Mutations in a minibinder against a bacterial DUF6036 domain-containing protein

A tryptophan on a beta strand is the most distinctive residue of the binding site on this bacterial DUF6036 domain-containing protein. The site also takes in neighbouring loops and a helical surface bearing a tyrosine and several charged residues. All structures and changes in binding described here come from computation, not experiment.

Target sequence: MDETKAVLPQGWRDRLVFVAGENTRFVRGWCLEIYDLAISKYVAGREKDLDYTRSLARHGMATRSLLEQRLEGTSLDPGVRVRIAGRIQRDFAVAPGDAG

Starting minibinder, 94 residues: NLKPILHSNIAFDALIEEGYTYSEIFEMAKAIVESLFDYLKNIIKSKKLKKKFKKVEKEFDKLVEKYKNKPVTDKDLEDIQDLQDALAIIYMEQ

Structure prediction before any mutation:
């Protein structure tokens, strides 16, 4: 697969968050909605990306069900989809050896 | 207060489509990271997190220095967002 850009769920443009206002007056721009961002990181799969997604899961910032919904809306080959689903599952699992 | 941190990854394609240059987008990301430094320096108590915070500061300084003398690249945009993500993790763990 030669996808050179970030892989994002269908509809990501409609969910963009505009960051501007008094509590964010330093920043003016369009930011990814958190679930779309998380999916792009699960797909990218670098260690630092998965550190971020694990932190989201560990601190209750994202739910497994909505992440899985967004993954369903993401265009991926079936083998890749299974691998990415496994990364999500791992972040929400209570497994032996999770000292966490 | 979590929204700026969690929603702060810049949608590069959308901003480029609106006519922003790479330099302008980098300055937006830089401003976010600087804001996070200011906020986090006053609330971090853990020795582990302070060490991570200092490492991110060092990498940020290197990146900003590199940018002063060269055009902003796709890699620079990725790198500044990675630093922002590292700070977001520090915040979530605090």

The binder's N-terminal loop makes backbone hydrogen bonds to target Trp30 and Leu32, while its fourth helix lies against target Tyr52. Each mutant is built on and compared with the best design so far, called the reference, which is initially the starting design.

1. His7Thr, Asp85Lys and Glu93Leu together are predicted to diminish binding greatly. The mutant cannot be placed reliably on the target, so its contacts are unknown. In the reference, loop residue His7 rests on target Ile34, and Asp85 in helix 4 forms a salt bridge with target Lys41. A lysine there would face a like charge, a plausible but unisolated cause.

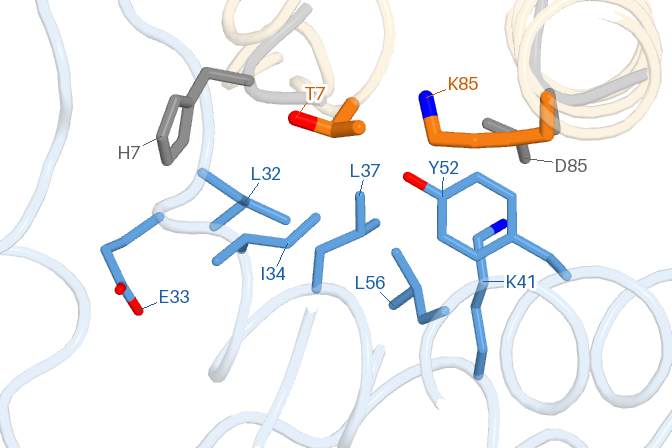
His7Thr and Asp85Lys, overlaid on the reference pose near target Ile34, Lys41 and Tyr52, with old side chains gray, new ones orange and target residues blue. Dashes in these pictures mark polar contacts in a single prediction; a bond that most other predictions lack is treated as absent in the text.

2. With Ala14Ile, Ser35Arg and Asp85Glu, computed binding goes down. Ile14 in helix 1 gains contact with target Trp12 and Leu16, while Arg35 in helix 2 only grazes target Asn23. Glu85 keeps the Lys41 salt bridge but sits near target Asp49, where repulsion may offset these gains.

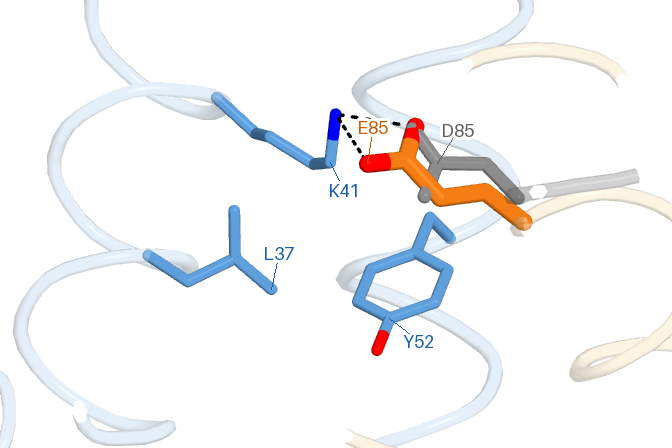
Asp85Glu with target Leu37, Lys41 and Tyr52.

3. The mutant carrying Asn9Gln, Leu15Met and Ala31Gly ranks higher. Gln9 preserves the loop's backbone bond to target Leu32 and its contact with Leu37. In helix 1, Met15 settles against target Gly29 and Trp30, whereas leucine only brushed Trp30. Gly31 in helix 2 comes just within reach of target residues 23 to 25, and binder Met28 gains contact with Gly29. A closer fit along the strand may be responsible, though no mutation is tested alone. This mutant becomes the reference.

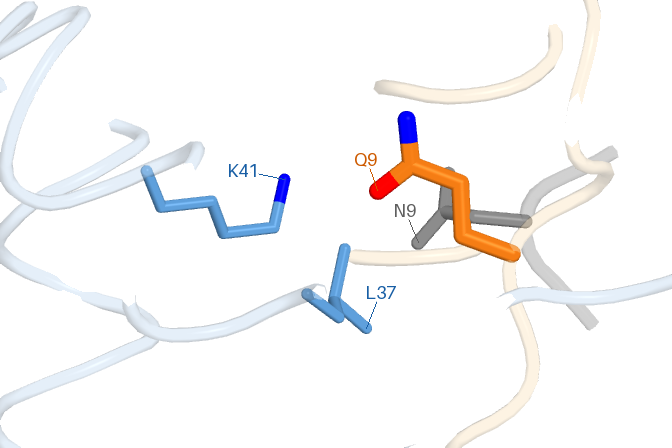
Asn9Gln with target Leu37 and Lys41.

4. Ala11Val, Tyr20Val and Glu93Met are expected to reduce affinity. Val11 keeps the loop's backbone bond to target Trp30 and adds contact with Trp12, but binder Ala14 loses Trp12 and binder Glu17 loses its salt bridge to target Arg13. The branched valine may nudge helix 1 away. Val20 gives up faint contacts with target Arg28 and Trp30, and position 93 remains peripheral.

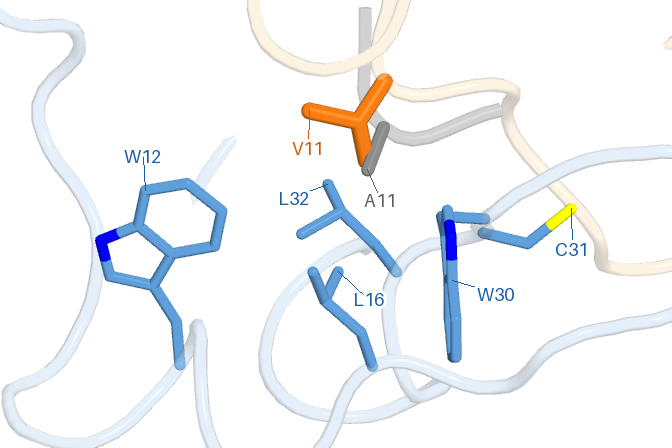
Ala11Val with target Trp12, Trp30, Cys31 and Leu32.

5. Combining Glu78Lys, Tyr91Leu and Met92Lys in helix 4 gives a mutant predicted to bind far worse. No dependable model of the complex emerges. Of the original residues, only Met92 holds steady contacts in the reference, nestling among target Tyr52, Ser55, Leu56, His59 and Met61. Placing a charge in this largely nonpolar pocket is the likeliest explanation.

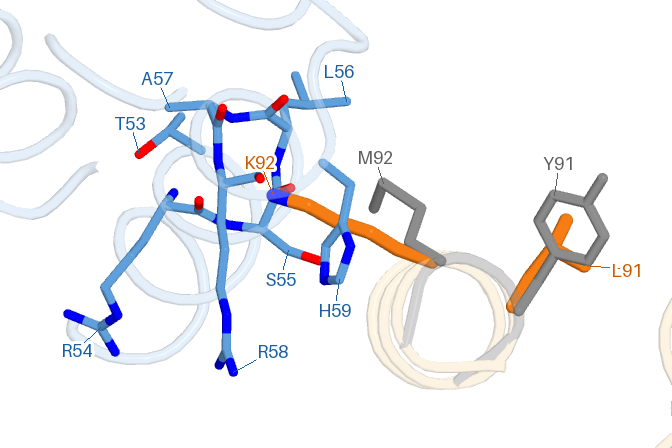
Met92Lys and Tyr91Leu, overlaid on the reference pose near target Ser55, Leu56 and His59.

6. Met28Phe with Asp85Ser leaves computed binding about the same. In helix 2, Met28 covers target Val27, Arg28 and Gly29, and the phenylalanine ring extends this to Val19, Thr24 and Cys31. Ser85 exchanges the salt bridge to target Lys41 for a hydrogen bond and loses contact with Tyr52. A gain and a loss may cancel, and the reference stands.

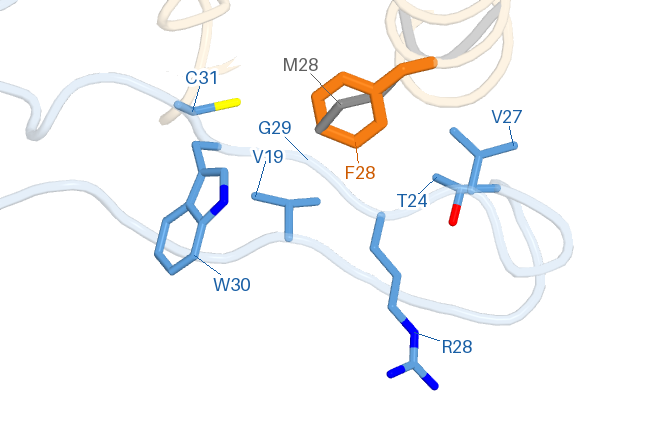
Met28Phe with target Val19, Thr24, Val27 and Cys31.

7. Computed binding goes down with Ile89His and Glu93Ser. In helix 4, Ile89 lies on target Asp51 and Tyr52; histidine keeps Asp51 and hydrogen-bonds to Ser55 but leaves Tyr52. Ser93 makes no lasting contact, and binder Asp82 and Met92 fit less closely against target Lys48 and His59, respectively. The new polar bond seems a poor trade for nonpolar cover of the tyrosine.

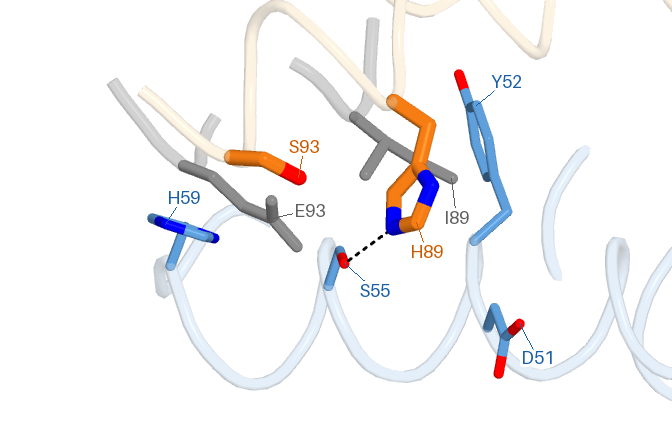
Ile89His and Glu93Ser with target Asp51, Tyr52, Ser55 and His59.

8. Ser8Trp and Glu17Asp make little difference to predicted affinity, and neither is kept. In the loop, Trp8 adds target Val19 and Thr24 to the serine's contact with Cys31, while the shorter Asp17 still pairs with target Arg13. The contacts do not explain why the larger footprint brings no net benefit.

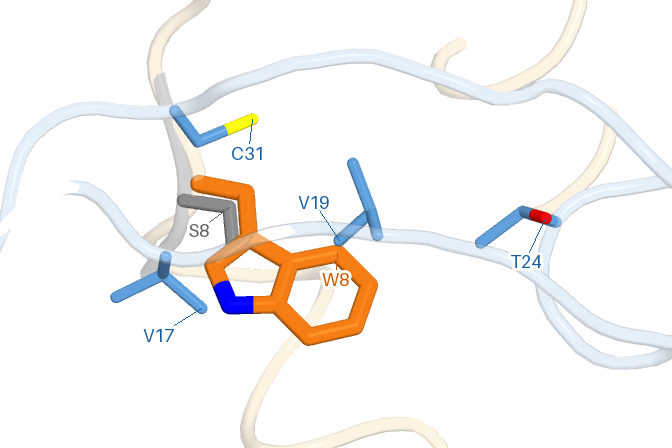
Ser8Trp with target Val19, Thr24 and Cys31.

9. The mutant with Asn1Tyr, Met28Ser and Asp38Glu ranks lower. Ser28 hardly reaches target Val27, vacating the patch that methionine covered. Also in helix 2, Glu38 fails to keep the aspartate's salt bridge to target Arg25. Either loss could matter, whereas position 1 has only a faint contact with target Asn23 to lose.

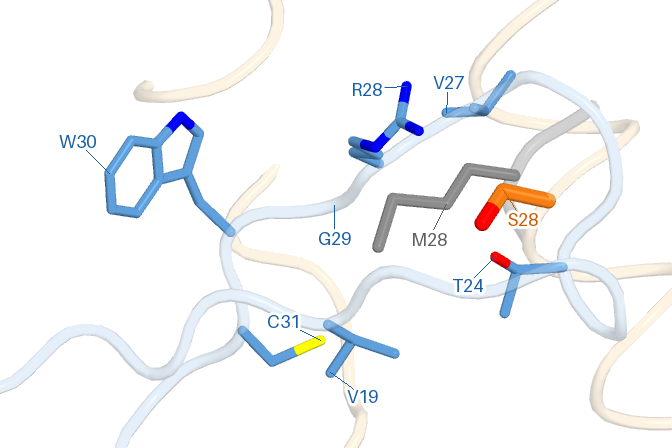
Met28Ser with target Val27, Arg28 and Gly29.

10. Glu17Asn and Asp82Lys are predicted to diminish binding. Neutral Asn17 loses the salt bridge to target Arg13. In helix 4, Asp82 pairs with both Arg46 and Lys48 of the target, whereas lysine engages neither. Both mutations remove an acid facing basic residues, which probably accounts for the decline.

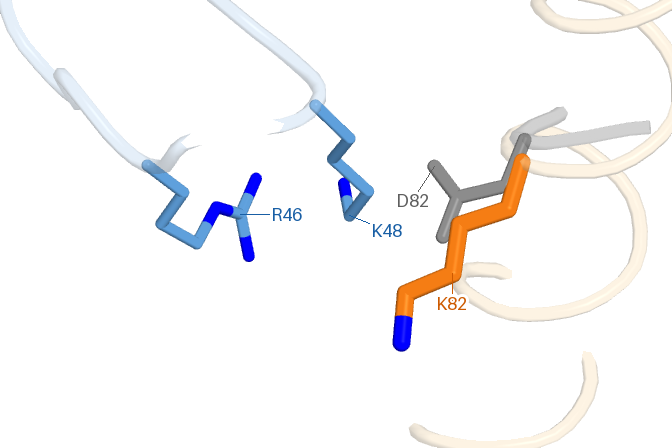
Asp82Lys with target Arg46 and Lys48.

11. With Glu34Ile and Glu93Gln, computed binding is essentially unchanged. Ile34 in helix 2 leans on target Arg25, which the glutamate only grazed, and Gln93 brushes target Ser55 and His59. These edge positions appear tolerant, and the reference is retained.

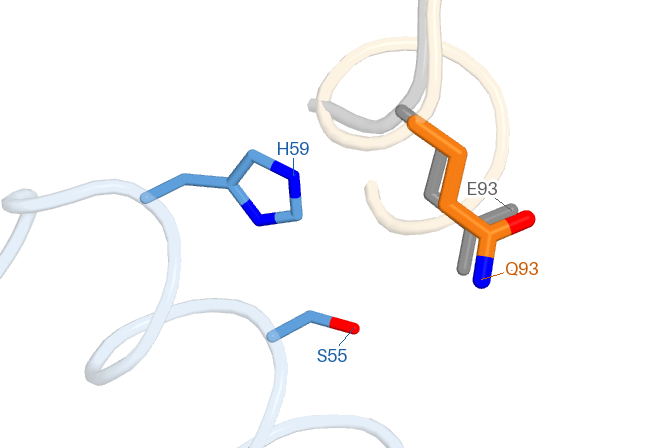
Glu93Gln with target Ser55 and His59.

12. Ile5Leu, Met28Val and Ser35Asp yield a mutant predicted to bind worse. Loop residue 5 shifts from target Thr24 to Val19, and Asp35 still hydrogen-bonds to target Asn23. Val28 keeps target Val27 but loses Arg28 and Gly29. As with serine, the side chain at 28 may be too short for this patch.

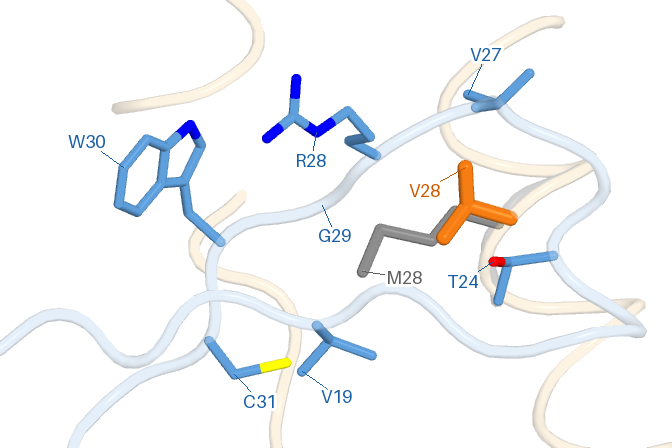
Met28Val with target Val27, Arg28 and Gly29.

13. Met28Phe paired with Lys30Arg is expected to enhance affinity. Phe28 again spreads from target Val27, Arg28 and Gly29 onto Val19, Thr24 and Cys31. Binder Gln9 gains a hydrogen bond to target Lys41, and Ala11 closes onto Trp30. Binder position 30 makes no steady contact as either residue, so the ring is the likelier contributor, although an indirect effect of arginine is possible. Unlike mutant 6, this one retains Asp85. It becomes the reference.

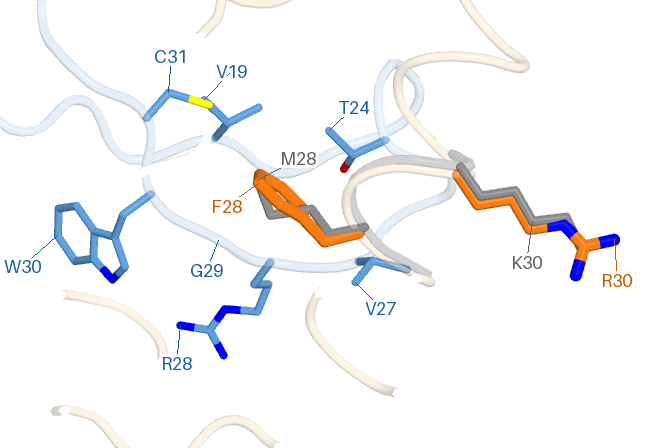
Met28Phe and Lys30Arg with target Val19, Thr24, Val27 and Cys31.

14. Lys3Pro with Leu36Gln ranks lower. Neither position engages the target before or after, yet binder Ile5 loses target Asn23, and His7 loses Ile34 and Met61, despite new contacts elsewhere. The effect is presumably indirect: proline may redirect the loop, or glutamine may unsettle helix 2.

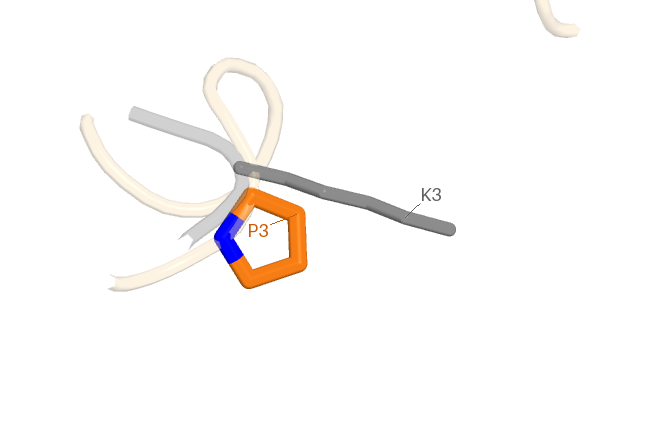
Lys3Pro, with no target residue near enough to be drawn.

15. Gln9Tyr and Phe28Tyr are expected to reduce affinity. Tyr9 keeps the backbone bond to target Leu32 but lies against Lys41 instead of hydrogen-bonding to it. Tyr28 bonds to the backbone of target Val19 and Gly29 but loses Cys31. Binder Ala11 and Met15 also lose their side-chain contacts with target Trp30, suggesting that the added bulk disturbs the fit along the strand.

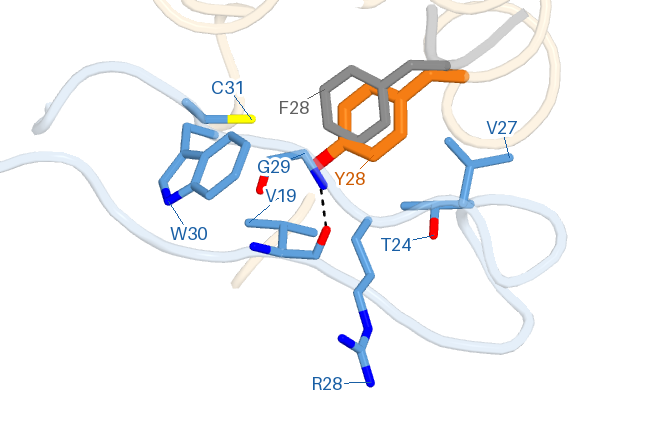
Phe28Tyr with target Val19, Gly29 and Cys31.

16. With Lys3Pro, Asp13Glu and Asp85Ser, computed binding goes down. Pro3 stays clear of the target, and Glu13 in helix 1 only skims target Lys5, Trp12 and Arg13. Ser85 again loses the Lys41 salt bridge and the Tyr52 contact. This fits a preference for aspartate, although Pro3 also appears in mutant 14 and may share the cost.

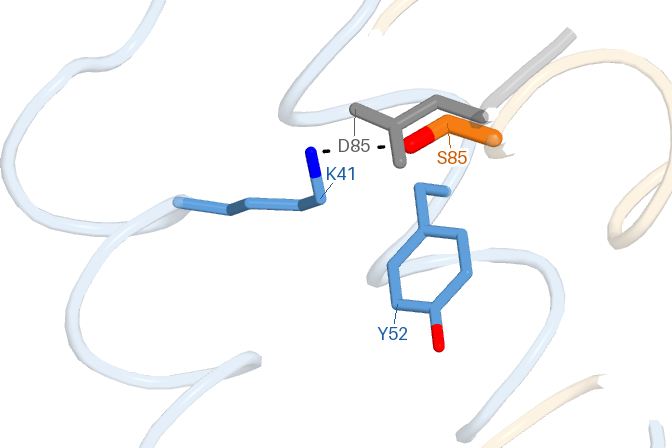
Asp85Ser with target Lys41 and Tyr52.

Mutant 13 is the best design overall. It carries Asn9Gln, Leu15Met, Met28Phe, Lys30Arg and Ala31Gly, and is predicted to bind better than the starting design, with a confidently modelled interface.

Final sequence: NLKPILHSQIAFDAMIEEGYTYSEIFEFARGIVESLFDYLKNIIKSKKLKKKFKKVEKEFDKLVEKYKNKPVTDKDLEDIQDLQDALAIIYMEQ

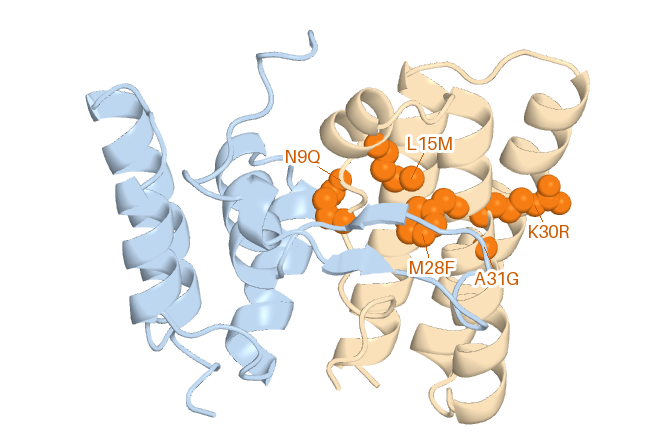
The final complex, with the target pale blue, the binder pale orange and side chains that differ from the start as orange spheres.

The predictions favor a binder that grips both the strand and the helical surface, though every preference is inferred from combined mutations. Along the strand, they favor backbone bonds from binder positions 9 and 11 to target Leu32 and Trp30, with glutamine at 9, a small residue at 11 and methionine at 15. Phenylalanine at 28 best suits the patch around target Val19, Val27 and Cys31. On the helical surface, they favor nonpolar Ile89 against target Tyr52 and Met92 against Leu56 and Met61. Acids at binder positions 17, 82 and 85 complement target Arg13, Arg46 with Lys48, and Lys41, respectively, with aspartate preferred at 85. The predictions argue against lysine at 82, 85 or 92, histidine at 89, short side chains at 28, tyrosine at 9 or 28, and possibly proline at 3.